The starting design is a 63-residue minibinder that slots its single strand between two strands of its target, an ErfK/YbiS/YcfS/YnhG family protein, with helices resting on either side.

Target: MYLYKHNKVQSSVPISLGKNPIGTKEKEGDNKTPEGMFWISRKLCSSKYYRSLCISYPRPQDIVKAQAKGLNPGGNITIHAQPKWNADGHKDNYMLSRNWTEGCVAVTNKTMSQLWYAVREGVPVMIR

Starting design: QDLTFKEVARLLEKNGGLLIFIEKRDEKNYASAEARRRYAKRNAPEVQRELDAFMSKARKALQ

Predicted complex (target, then binder):
């Protein structure tokens, strides 16, 4: 994950993706991380993952594509931090060695603390 | 409908030019935290060039 501001890549950090990381998300339960242009739709302070930045998946076109195939596109895709049992980051290297989510983008609690005060609703998110 | 270049450019202006970029990788090749950190650093110059080009297009869309 890269933060781009003032015409510079300000930060480059490792992430974890969905368990099925190849290809864009098409349906609920596929464990894929969506690809495309999104934005931060909401900030959540109380979650099982310290903090979460919701992204705008499903977009209208994601819904239409899924419905044409008789599928549920899913939702609740976030950039989120670590579970409570890794609140101190002692398992960060283990968690970063794996794609373990159902489609969310997981970061360390340290990375999320940096994002939280810099990122507002409406910030664009490019995923490819 | 996906966001147009004009809509992205407006979001960038409203948010001080901040963009979050997530590059998905073949995670079979990056099975450690250290390998992922090294890749992120090594790839940053290419991401810089790509995002500079994207931002140039986004600014033109507002003119």
């Amino acid at each position: 994950m890269y933060l781009y501001k003032h015409n510079k890549v300000q930060s480059s950090v490792p992430i974890s993706l969905g368990k099925n990381p190849i290809g864009t998300k098409e349906k609920e339960g596929d464990n894929k991380t969506p690809e495309g242009m999104f934005w931060i739709s909401r900030k959540l302070c109380s979650s099982k993952y310290y903090r979460s930045l919701c992204i705008s998946y499903p977009r209208p076109q994601d819904i239409v594509k899924a419905q044409a195939k008789g599928l549920n596109p899913g939702g609740n895709i976030t950039i989120h931090a670590q579970p409570k049992w890794n609140a101190d980051g002692h398992k960060d290297n283990y968690m970063l060695s794996r794609n373990w989510t159902e489609g969310c983008v997981a970061v360390t609690n340290k990375t999320m603390s940096q994002l939280w005060y810099a990122v507002r609703e409406g910030v664009p998110v490019m995923i490819r | 409908q996906d966001l147009t270049f004009k809509e992205v450019a407006r979001l960038l202006e409203k948010n001080g030019g901040l963009l979050i970029f997530i590059e998905k990788r073949d995670e079979k090749n990056y099975a450690s935290a250290e390998a992922r950190r090294r890749y992120a650093k090594r790839n940053a110059p290419e991401v810089q060039r790509e995002l500079d080009a994207f931002m140039s297009k986004a600014r033109k869309a507002l003119q």

Every structure and outcome here is a model's prediction; none has been measured.

Binder residues 19 to 23 form the strand, whose backbone hydrogen bonds to the target's Y2, Y4, P124, M126 and R128. Each mutant is compared with the baseline, the best design so far. Substituted positions are always the binder's, and the residues they touch are the target's.

Problem. Loop positions 16 and 17 graze K5, and position 55 in the third helix lies against Y4. What follows from G to E at position 16, G to Q at 17 and M to L at 55?

Solution. Predicted binding is reduced. The binder's E16 forms a salt bridge with K5 and its Q17 a backbone hydrogen bond with H6, but position 55 leaves Y4 and the pose shifts. Replacing both flexible glycines may strain the loop.

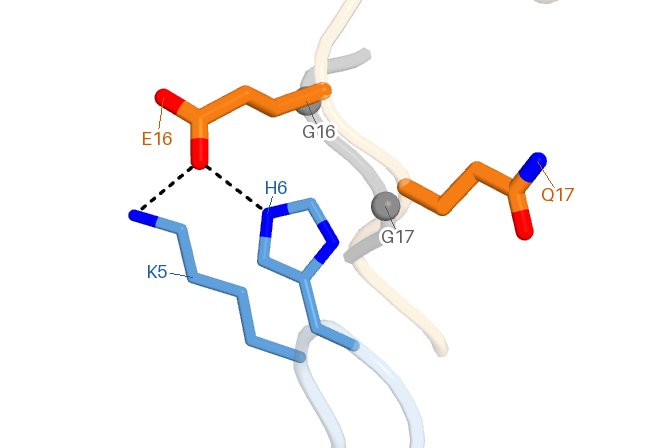
G16E and G17Q near target K5 and H6, with old side chains gray, new ones orange and target residues blue. Throughout, dashed lines are the polar contacts of just the one model drawn; the description keeps to bonds found in a majority of the models.

Problem. In the third helix, position 33 touches N93 and L96, 48 hydrogen bonds to the backbone of N7 and V9, and 51 touches Y4. How do A to K at position 33, Q to F at 48 and L to V at 51 fare?

Solution. Predicted binding is greatly reduced. Position 51 keeps Y4, but 33 loses its partners and 48 trades hydrogen bonds for contact with Y2, Y4 and V9. Either loss could matter.

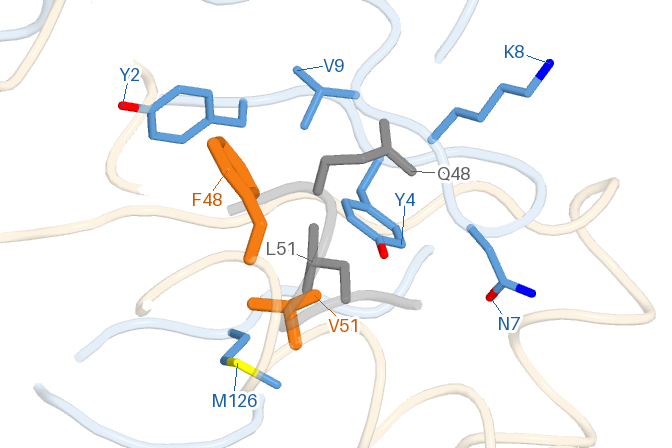
Q48F and L51V beside target Y2, Y4 and V9.

Problem. Strand position 20 sits among M1, L3, I40, I79, V119, V123 and V125. What about I to H at position 20, with G to S at 17 and L to F at 51, near K5 and Y4 respectively?

Solution. The mutant's predicted binding is sharply reduced. Histidine keeps the strand pairing but loses I40, I79 and V123, while position 51 leaves Y4. A polar ring probably suits this hydrophobic pocket poorly.

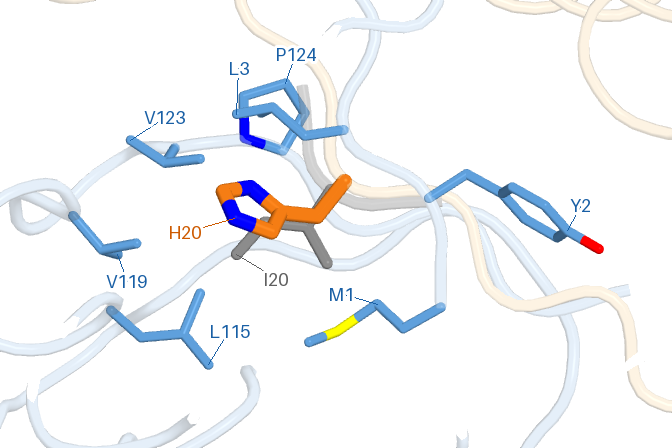
I20H among target M1, L3, V119 and V123.

Problem. Strand position 19 touches P124 and M126, 21 touches Y2, M126 and R128, and helix position 44 brushes Y2 and V9. What comes of L to F at position 19, F to L at 21 and A to L at 44?

Solution. Predicted binding is essentially unchanged. Position 19 adds M37, 21 keeps its partners, and 44 settles against Y2 and V9. These sites seem to accept different hydrophobic shapes.

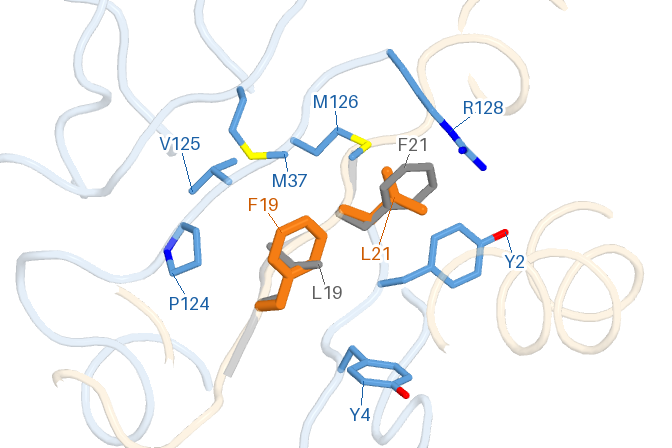
L19F and F21L near target Y2, M37 and M126.

Problem. Position 25 in the second helix skims L17, and 40 in the third rests on S12 and V13. What if L to F at position 19, over P124, comes with R to L at 25 and A to Q at 40?

Solution. Now predicted binding is greatly reduced. Position 40 loses its contacts, and 25 only grazes R128. Since the phenylalanine was tolerated before, suspicion falls on these two; glutamine may be too long at 40.

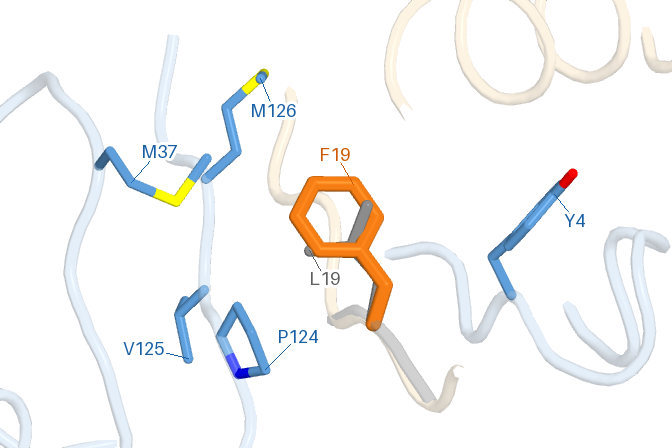
L19F beside target Y4, M37, P124 and M126.

Problem. Loop position 18 touches K5, V119 and V123, 21 lies against Y2, and 48 bonds to N7 and V9. What do L to T at position 18, F to Y at 21 and Q to L at 48 do?

Solution. They leave predicted binding much reduced. Position 21 holds its contacts, but 18 keeps only V123 and 48 loses its hydrogen bonds. Lost hydrophobic cover and lost polar anchoring are both plausible causes.

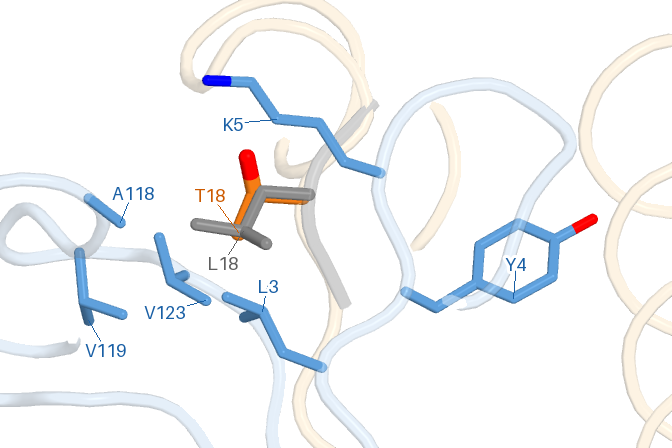
L18T near target K5, V119 and V123.

Problem. Position 27 in the second helix touches P21 and N99. How does E to D at position 27 fare with F to Y at 21, beside Y2?

Solution. Predicted binding stays about the same. Tyrosine keeps phenylalanine's partners, and the shorter aspartate makes no lasting contact, suggesting that the glutamate contributes little.

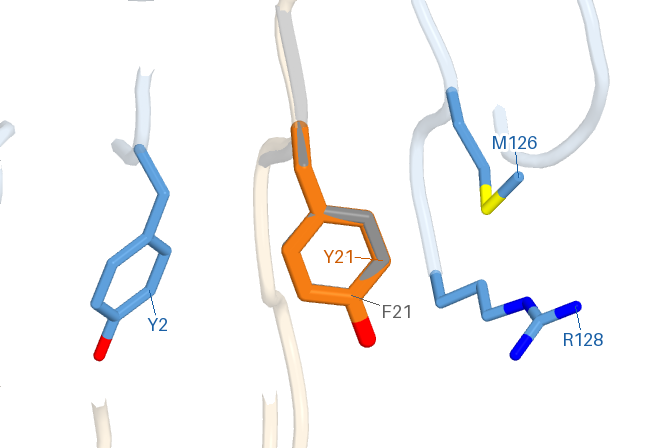
F21Y with target Y2, M126 and R128.

Problem. In the first helix, position 11 touches G122 and P124, and 15 touches V123. What follows from L to M at position 11 and N to Y at 15?

Solution. There is no real change in predicted binding. Methionine exchanges G122 for W39, and tyrosine adds E121 and G122. Extra contact at this edge apparently earns little.

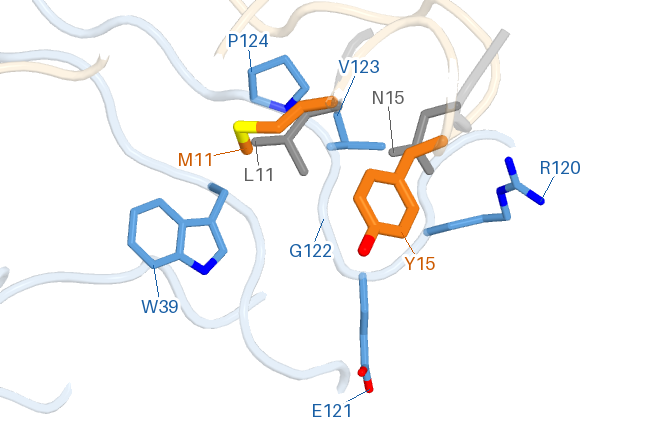
L11M and N15Y near target W39, E121, V123 and P124.

Problem. Position 21 lies against Y2 and 27 against P21 and N99, while 28 has no stable partner. What about F to Y at position 21, E to A at 27 and K to I at 28?

Solution. Predicted binding is improved, and this mutant becomes the baseline. Alanine meets I15 and L17 and bonds through its backbone to N99; isoleucine reaches P21 and I22. Tyrosine brought no gain earlier, so replacing charges with nonpolar groups beside these loops is the likelier explanation.

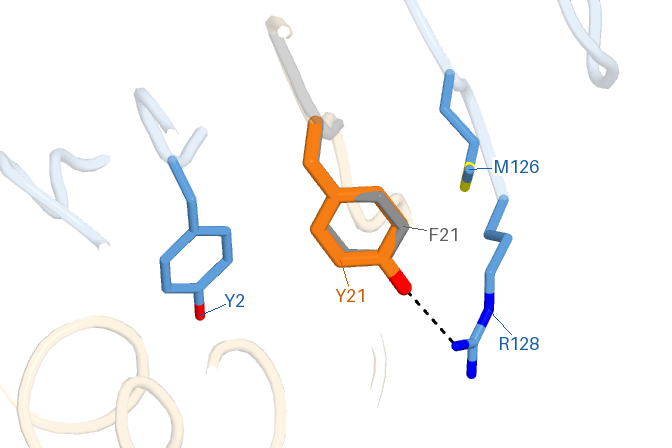
F21Y beside target Y2, M126 and R128.

Problem. Loop position 3 touches M37 and W39, and 55 touches Y4. What comes of L to M at position 3 and M to V at 55?

Solution. This pair gives improved predicted binding and is carried forward. Methionine adds F38, valine retains Y4, and the binder's L19 now lies against Y4 too. A snugger fit may be responsible, though neither substitution is tested alone.

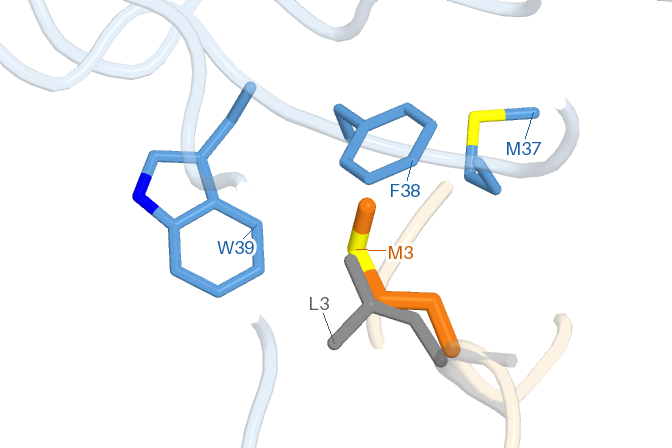
L3M against target M37, F38 and W39.

Problem. Alanine at 27 touches L17, at 33 N93 and L96, and at 40 S12 and V13. What happens with A to R at position 27, A to L at 33 and A to G at 40?

Solution. Predicted binding is greatly reduced. Arginine bonds to the backbone of I15 and L96, while the binder's R36 loses those same bonds, and positions 33 and 40 lose contact. The arginines may compete, and glycine may loosen the helix.

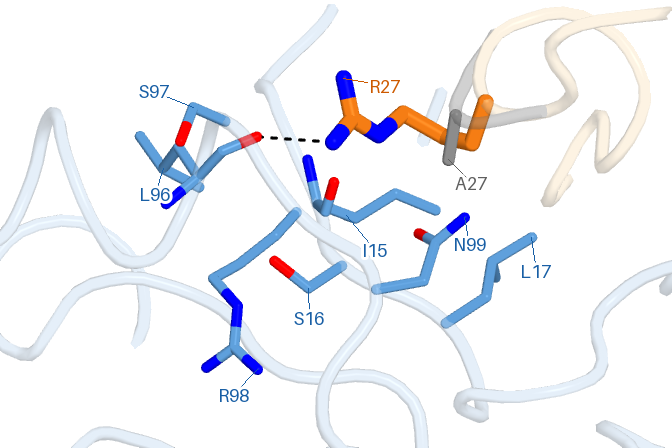
A27R near target I15, L17, L96 and N99.

Problem. Position 15 bonds to the G122 backbone and touches V123, 16 grazes K5 and H6, and 41 brushes S12. How do N to T at position 15, G to A at 16 and K to V at 41 fare?

Solution. Predicted binding is effectively unchanged. Threonine swaps the hydrogen bond for contact with R120, G122 and V123. The other two stay peripheral, which may explain the tolerance.

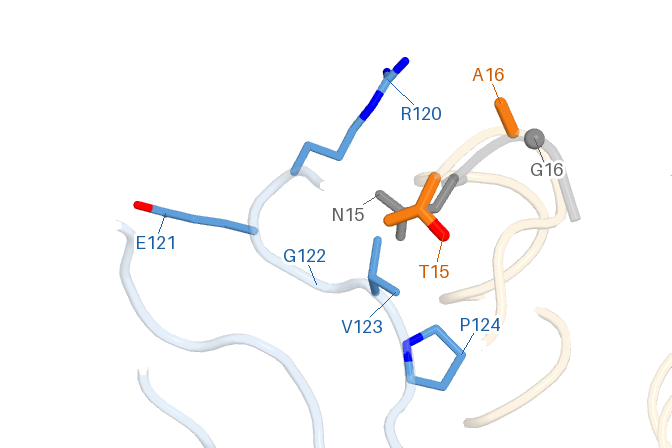
N15T and G16A near target R120, G122 and V123.

Problem. Position 3 touches M37, F38 and W39, 21 touches Y2, and 40 touches S12 and V13. What about M to L at position 3, Y to F at 21 and A to V at 40?

Solution. The mutant leaves predicted binding about level. Position 3 loses F38, 21 keeps its partners, and valine adds Y2 and P14. Unless effects cancel, neither reverted residue is essential, and 40 accepts a compact branched side chain.

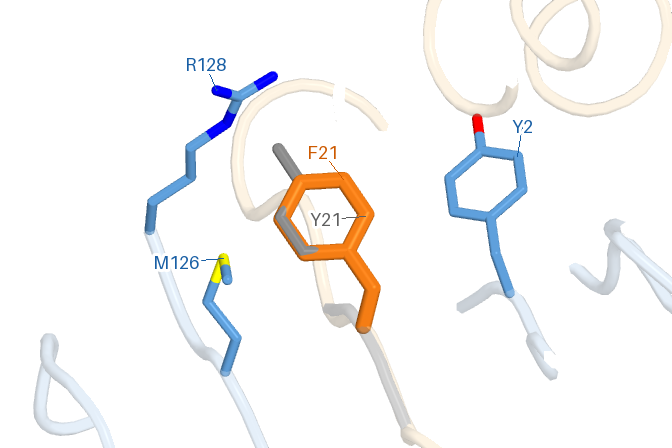
Y21F with target Y2, M126 and R128.

Problem. In the third helix, position 36 hydrogen bonds to N99 and the backbone of I15 and L96, and 43 to Y2. What do R to N at position 36 and N to M at 43 do?

Solution. Predicted binding is reduced. Both lose their hydrogen bonds and only skim the target. Asparagine probably lacks arginine's reach, and methionine has no comparable polar group.

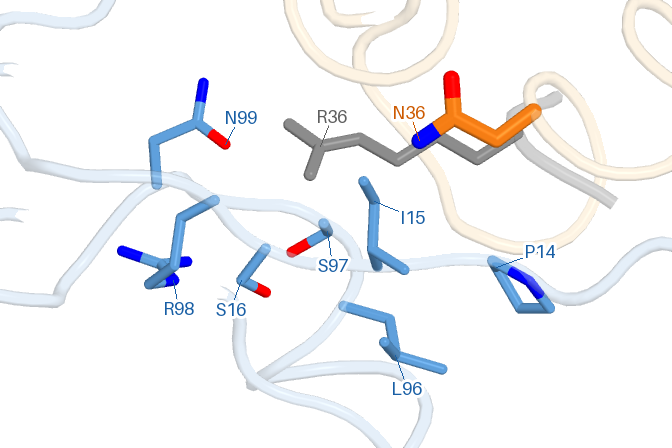
R36N near target I15, L96 and N99.

Problem. Position 20 fills the hydrophobic pocket, and 36 links I15, L96 and N99. What follows from I to M at position 20 and R to I at 36?

Solution. Reduced predicted binding follows. Methionine stays in the pocket, exchanging I79 for L115, while isoleucine touches only P14. The missing arginine hydrogen bonds are again a likely cause.

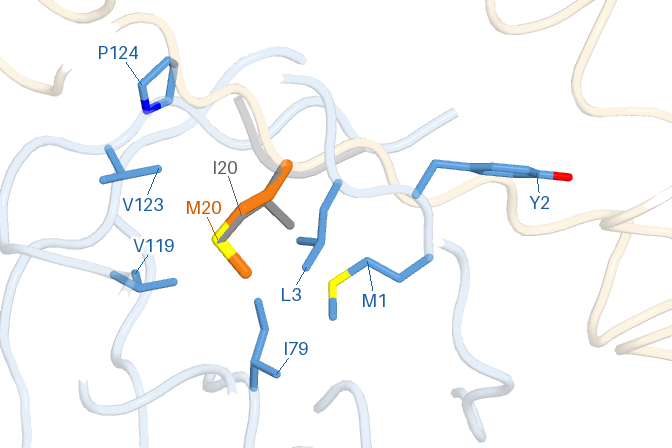
I20M among target M1, I79, V119 and V123.

Problem. Position 8 in the first helix touches M37, 33 touches N93 and L96, and 50 forms a salt bridge with R128. What about V to K at position 8, A to Q at 33 and E to W at 50?

Solution. Predicted binding is reduced. Lysine keeps M37, glutamine adds D92 and a bond to the N93 backbone, and tryptophan lies against M126 and R128. Losing the salt bridge, along with the binder M3's contacts with F38 and W39, may outweigh these gains.

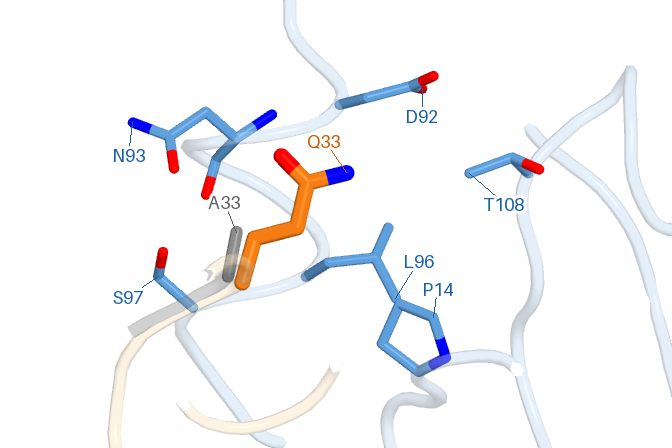
A33Q beside target D92, N93 and L96.

The best design carries L to M at position 3, F to Y at 21, E to A at 27, K to I at 28 and M to V at 55. Its predicted binding is improved over the start, and its interface is modelled with confidence.

Final design: QDMTFKEVARLLEKNGGLLIYIEKRDAINYASAEARRRYAKRNAPEVQRELDAFVSKARKALQ

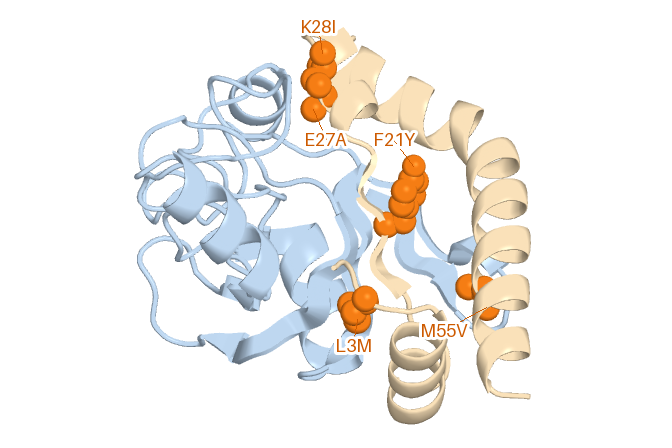
The final complex, with the target pale blue, the binder pale orange and side chains that differ from the start as orange spheres.

The predictions favor a paired binder strand with hydrophobic L18, I20 and I22 facing into the target, and some freedom of hydrophobic shape at 19 and 21. They favor alanine at 27 with isoleucine at 28 against the target's loops, and nonpolar residues at 3 and 55. Along the third helix, they favor alanine at 33, alanine or valine at 40, and the hydrogen bonds or salt bridge of the binder's R36, N43, Q48 and E50.

Because substitutions come in groups, individual blame remains an inference. Still, the predictions argue against polar residues at 18 or 20, larger ones at 33, glycine or glutamine at 40, and trading the polar anchors at 36 and 48 for side chains that cannot make their bonds.